# Designing a minibinder against a PIN domain protein

The target is a PIN domain-containing protein from Alphaproteobacteria, possibly one domain of a longer chain.

Target sequence: MRRSWQKRADIMIAIDTNIVVRYLTGDHPEQSNRARSIVNEQPVFVAVTIALETEWVLRSAYGYSRFESASALRAFCGLPTVNVEDADCIAEALDLVEKSMDFGDALHLTRTAHCDGFVTFDRKLVKTAQAAGRRSVGEA

The site is mostly helical, taking in Y23 to G26, residues around R36, and much of the stretch from Y64 to P80.

The starting minibinder, 85 residues long: MVDVEEFLKDPKYREGLEKLYKNQSEEELKEGIKVLLKLAEENGVKVNEDQVFLFLFFLAINKKPKSKEELIEFIKENFKEWFIQ

Folding the sequences together gives this model.
Amino acid sequence: MRRSWQKRADIMIAIDTNIVVRYLTGDHPEQSNRARSIVNEQPVFVAVTIALETEWVLRSAYGYSRFESASALRAFCGLPTVNVEDADCIAEALDLVEKSMDFGDALHLTRTAHCDGFVTFDRKLVKTAQAAGRRSVGEA
Amino acid sequence: MVDVEEFLKDPKYREGLEKLYKNQSEEELKEGIKVLLKLAEENGVKVNEDQVFLFLFFLAINKKPKSKEELIEFIKENFKEWFIQ
């Protein structure tokens, strides 16, 4: 049964991680087909936490490499019906992944850019962030 | 409208497609994408670069074509499910 919300001009439907994962992986024929229909037929919204969870699920449950997960997520967020919370921060975070930063870390950094600094115990994160031009990131 | 030459040279897509499609040459991948775009035109479907990339990503991960002929076959077999319904 199709959802009653389809095709309304002033409606935007939030989708969860599983909708995004089914869309990307195609691993469940019926649910993947429905996920693609939902995304293709109407405006959908992806919360920043859903984007974060999706990247992790693709790596941990589906064995995607960091590059594969980031590439899929970047393209998904670029789809014409897909509206993403904090889209600029997510895009910037995906750029940092190309410079070898963990996506979660990158997203934390881009979402706190309004702060005077970012402090972490993770020396690798400090080095990677500073190499990418994020000089306000320091070791605790 | 997707420009196949520019799409395959775009750093946003090129590196991923190279890693995903090790069994096809660049020219073979171009042929597949042209088949895809012709199918889109024939069916009145507008596609952009991200949709093309995600479809090719899906085929590489799930169908794993081993030749140009398999790639084209899988594009034809999966086009309608992916883009129309």

None of these binders has been made or tested, so every structure and binding effect is a prediction. Each variant is built on and compared with the template, the best design so far.

## N62->I

What happens when isoleucine replaces N62 in the binder's helix 4?

The substitution is predicted to be highly damaging. N62 hydrogen-bonds to the backbone of target T25. Isoleucine cannot make that bond and only grazes T25, which probably explains the loss.

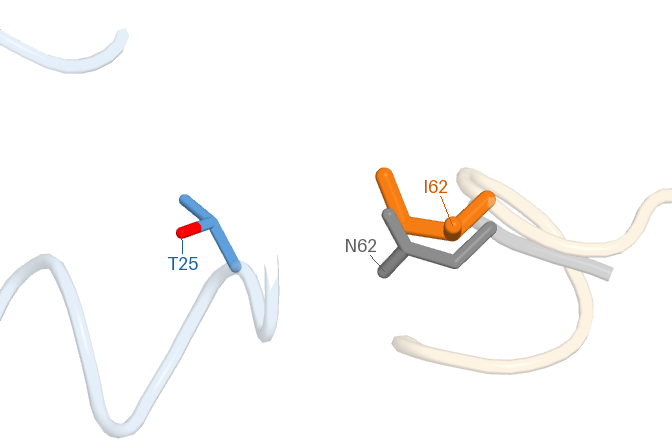
N62->I beside target T25, with the old side chain gray, the new one orange and the target blue. Only one of the repeated predictions is pictured each time, with dashes for its possible hydrogen bonds; the text follows the consensus of the predictions, so the two can differ.

## D50->A

How does alanine fare in place of helix 4's D50?

It is expected to enhance affinity, and A50 enters the template. Aspartate lies against target A75 and G78, whereas alanine meets G78 and L79. This uncharged patch probably offers a carboxylate little compensation for shedding water.

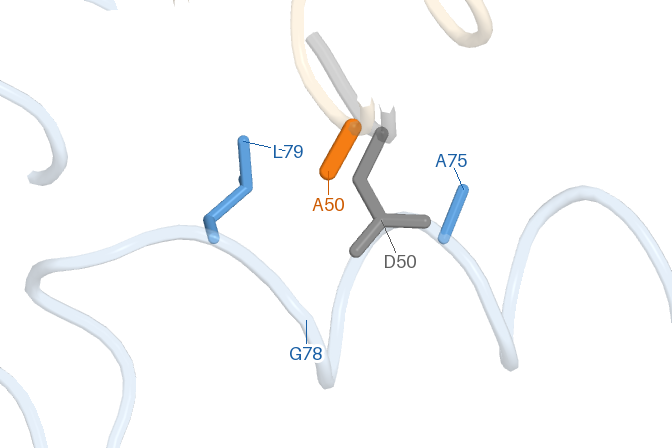
D50->A with target A75, G78 and L79.

## W82->F

What follows from exchanging tryptophan for phenylalanine in helix 5?

W82->F is predicted to impair binding. Both rings rest against target R36, so the contacts offer no clear explanation, though tryptophan's larger ring generally pairs better with arginine.

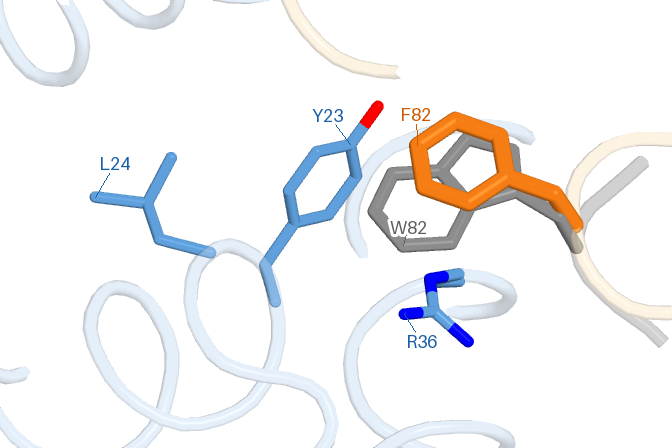
W82->F with target Y23, L24 and R36.

## I61->V

Does removing a carbon from helix 4's I61 matter?

Yes, I61->V is expected to reduce affinity. Isoleucine spans target Y64 and E68, while valine, apparently too short, reaches only Y64. Binder E15 also loses target F67.

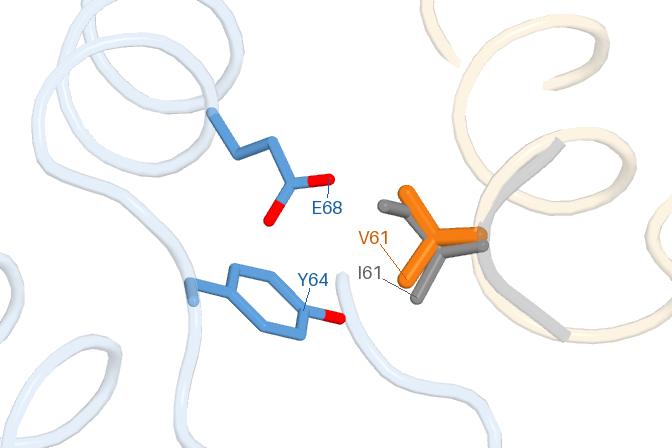
I61->V with target Y64 and E68.

## L20->Y/E81->T

What do tyrosine in helix 2 and threonine in helix 5 do together?

They are predicted to impair binding severely, and no reliable bound arrangement emerges. In the template, L20 has no steady target contact and E81 only brushes target P29, N33 and R36, so these contacts do not explain the result.

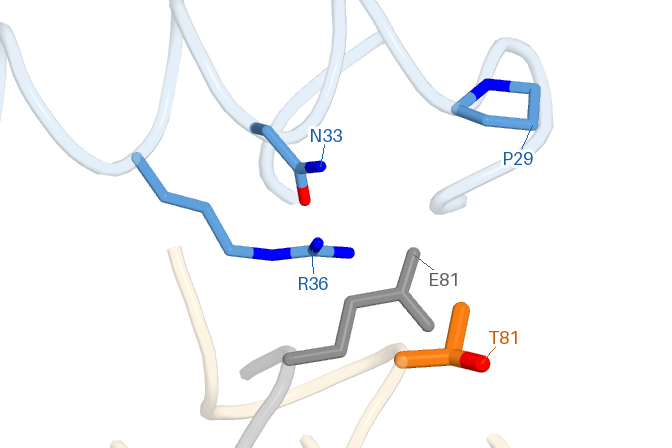
E81->T with target P29, N33 and R36.

## F57->R

How does arginine compare with helix 4's F57?

It is expected to reduce affinity sharply. F57 nestles among target Y64, E68 and A72, whereas the variant cannot be placed with confidence. Arginine could in principle pair with E68, but the site seems to need a nonpolar ring.

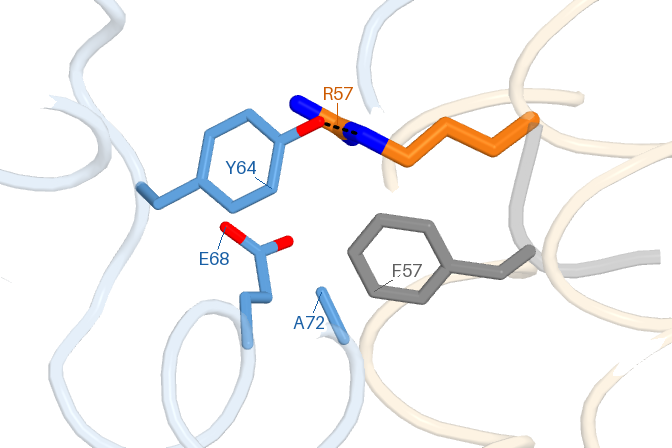
F57->R with target Y64, E68 and A72.

## L54->G/F58->M

What if helix 4 takes glycine at 54 and methionine at 58?

The pair is predicted to be very damaging. L54 sits among target Y23, L24, A72, A75, F76 and L79, and F58 covers T25 and G26. The variant's placement is uncertain. Glycine would empty a hydrophobic pocket and could loosen the helix, although methionine may contribute too.

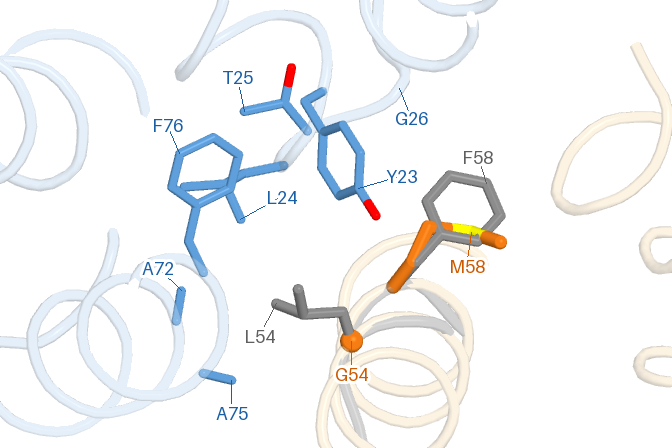
L54->G/F58->M laid onto the template's pose, with target Y23, L24, T25, G26, A72, A75 and F76.

## E6->K/A50->D

What comes of lysine in helix 1 plus aspartate back at 50?

This variant is predicted to impair binding. Neither residue at 6 steadily touches the target. D50 trades target L79 for A75, and binder N48 loses target P80. Given the earlier D50->A result, aspartate is the likelier cause.

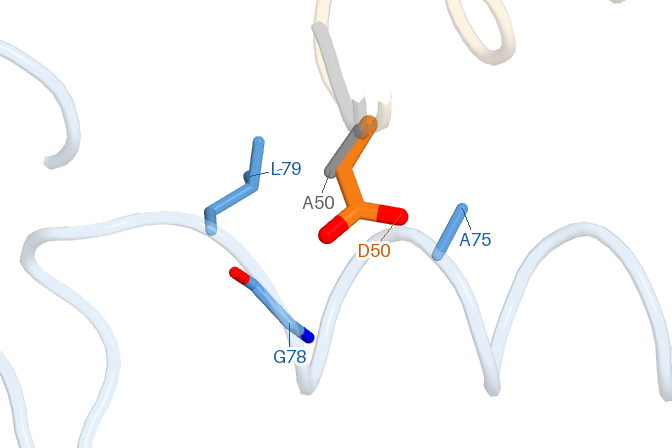
A50->D with target A75, G78 and L79.

## L54->M

Can methionine stand in for L54?

No, a large drop in affinity is expected. Methionine keeps target L24 and A75 but loses Y23, A72, F76 and L79, while binder F58 leaves target G26. The pocket appears to select leucine's branched shape as well as its hydrophobicity.

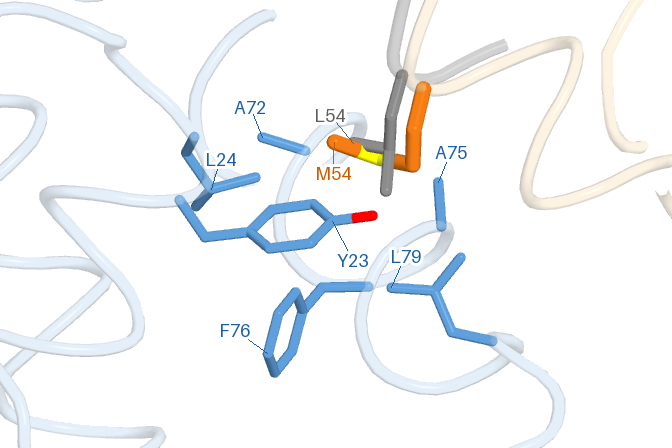
L54->M with target Y23, L24, A72, A75, F76 and L79.

## A50->I

How does position 50 respond to isoleucine?

A50->I is predicted to be tolerated without gain, so alanine stays. Isoleucine adds target A75 to G78 and L79, but binder E15, N48 and Q51 lose target F67, P80 and L79, respectively. These effects may cancel.

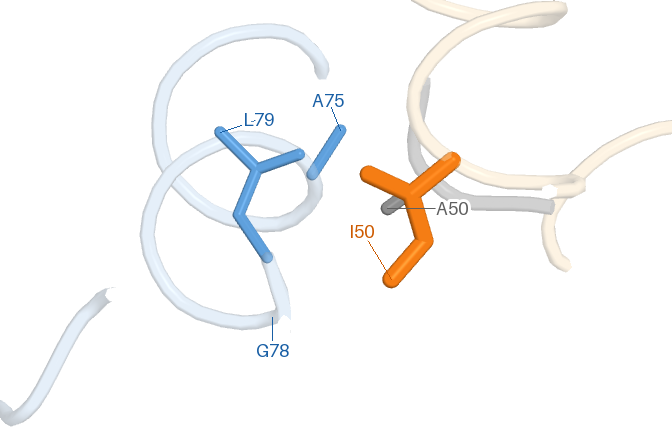
A50->I with target A75, G78 and L79.

## Y13->L/L54->S

What results from leucine at loop position 13 with serine at 54?

Binding is predicted to be greatly impaired. Y13's light touch on target A75 disappears. S54 hydrogen-bonds to the A75 backbone but gives up leucine's hydrophobic packing, and binder F57 shifts from target Y64 to S71 and A75. The vacated pocket is a plausible cause, though neither substitution is isolated.

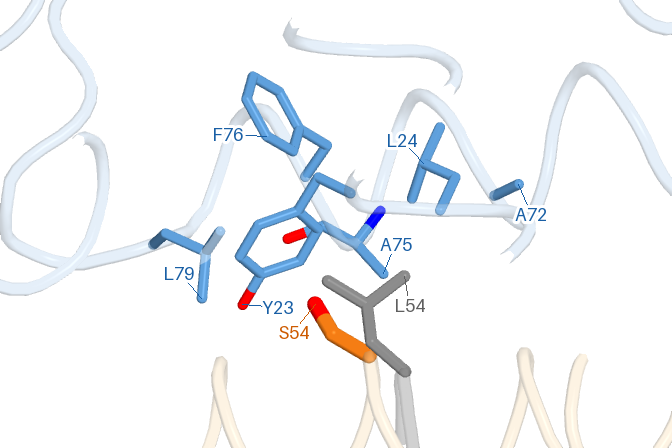
L54->S with target Y23, L24, A72, A75, F76 and L79.

## M1->S

Does serine at the binder's N-terminus make a difference?

Affinity is expected to stay about the same, and the template keeps M1. Neither residue engages the target steadily.

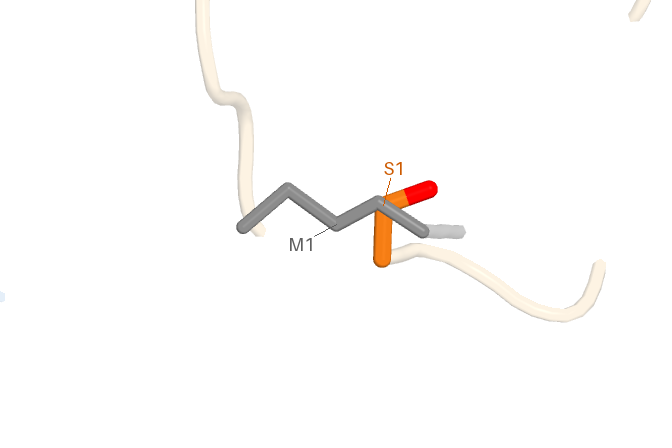
M1->S, with no target residue close enough to draw.

## K19->H/N48->S

What is the effect of histidine in helix 2 with serine at loop position 48?

The pair is predicted to be advantageous, and both join the template. H19 keeps lysine's contact with target F67 and adds packing and a hydrogen bond to E68, although binder I61 loses E68. S48 touches target P80, as asparagine does. The new bond may help, but the two contributions cannot be separated.

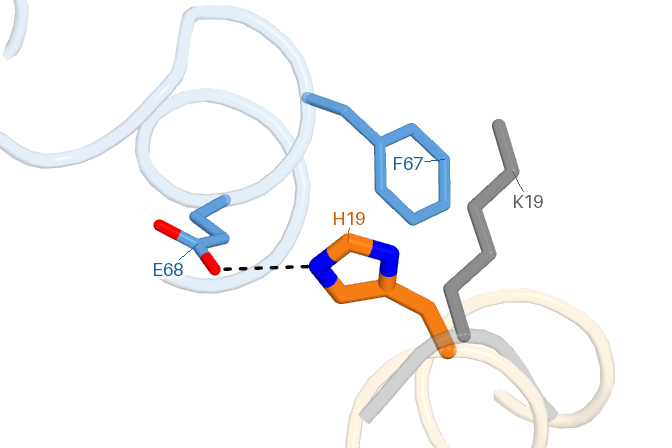
K19->H with target F67 and E68.

## E81->T

What does threonine at 81 do by itself?

It is predicted to be neutral, and E81 stays. Glutamate skims target P29, N33 and R36, and threonine only N33 and R36. This suggests that L20->Y drives the earlier pair's loss, although the template has since changed.

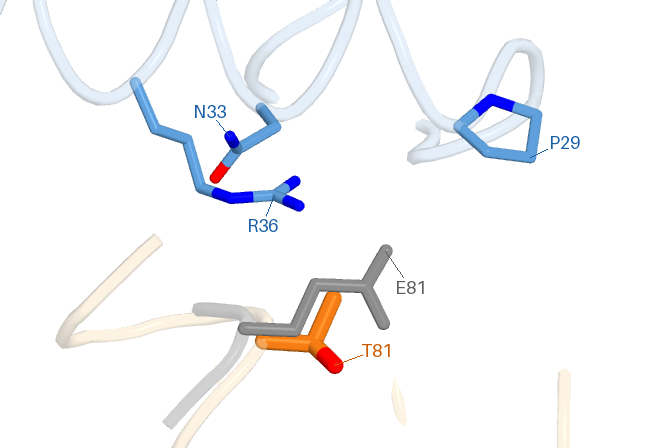
E81->T with target P29, N33 and R36.

## Q51->H

How does histidine fare in place of helix 4's Q51?

It is predicted to improve binding and is carried forward. H51 preserves the hydrogen bond to target N40 and the contact with L79, and also reaches P80. Its ring may help by combining polar bonding with broader packing. Elsewhere, binder Y13 settles against target A75, while L54 loses target Y23.

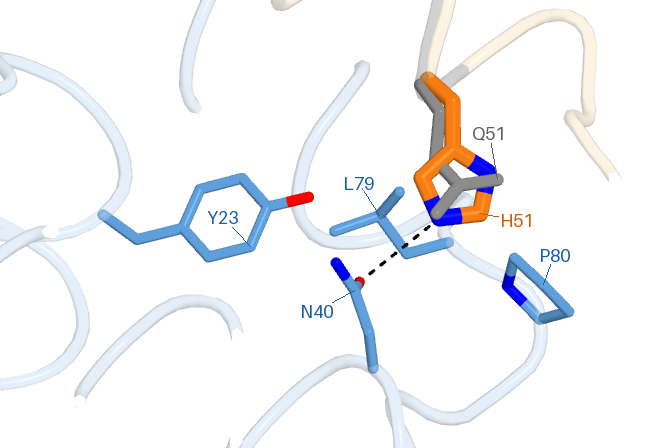
Q51->H with target Y23, N40, L79 and P80.

## S48->Q/A50->L

What happens with glutamine at 48 and leucine at 50?

The combination is predicted to be strongly damaging. S48 lies against target P80, and A50 against G78 and L79, while the variant finds no dependable placement. Two enlarged side chains may crowd this loop, though isoleucine's tolerance at 50 argues against size there being the whole reason.

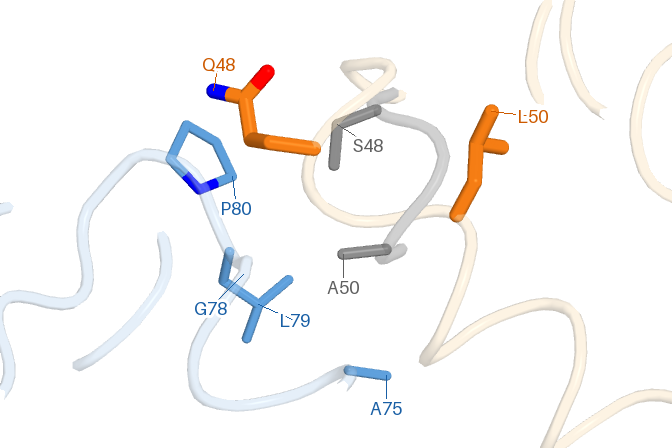
S48->Q/A50->L laid onto the template's pose, with target A75, G78, L79 and P80.

## I61->F/E81->W

What do aromatic side chains at 61 and 81 bring?

They are expected to reduce affinity greatly. F61 retains target Y64. Where glutamate barely reaches the target, W81 lies along N33, R36, S37 and N40, with hydrogen bonds to N33 and N40. However, binder H19 and H51 lose their bonds to target E68 and N40, and L54 loses target A72. The added bulk may shift the binder off more valuable interactions.

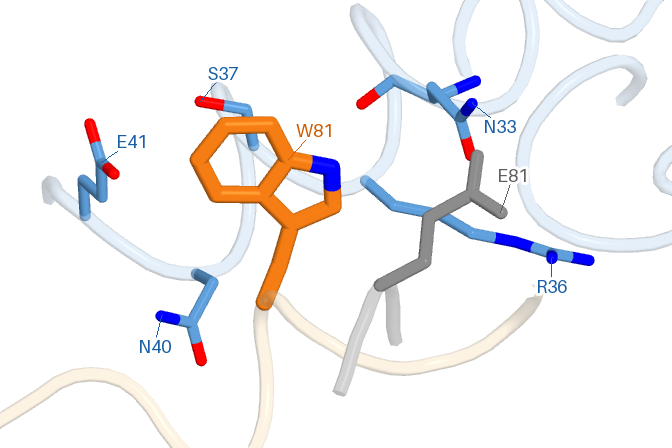
E81->W, with the old binder laid onto the new pose beside target N33, R36, S37, N40 and E41.

## The resulting design and the target's preferences

The best design carries K19->H/N48->S/D50->A/Q51->H. It is predicted to bind far better than the start, with a confidently modelled interface.

Final sequence: MVDVEEFLKDPKYREGLEHLYKNQSEEELKEGIKVLLKLAEENGVKVSEAHVFLFLFFLAINKKPKSKEELIEFIKENFKEWFIQ

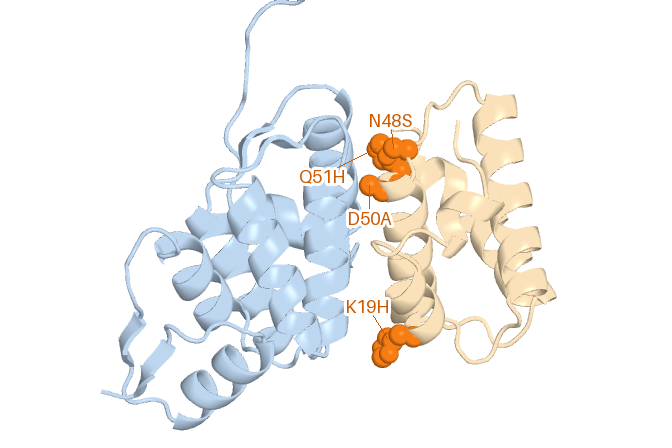
The final complex, with the target pale blue, the binder pale orange and side chains that differ from the start as orange spheres.

The predictions favor an interface carried by binder helix 4: leucine at 54 in the hydrophobic pocket, phenylalanine at 57 and isoleucine at 61 against target Y64, and asparagine at 62 bonding to the target backbone. Binder F53 and F58 add aromatic packing, though neither is varied alone.

Around this core, they favor alanine or isoleucine over aspartate at 50, histidine at 51 beside target N40, tryptophan at 82 against target R36, and histidine at 19 together with serine at 48. They argue against reshaping L54, putting arginine at 57, shrinking I61 or W82, removing N62's hydrogen bond, enlarging 48 and 50 together, or adding peripheral bulk at the expense of existing hydrogen bonds.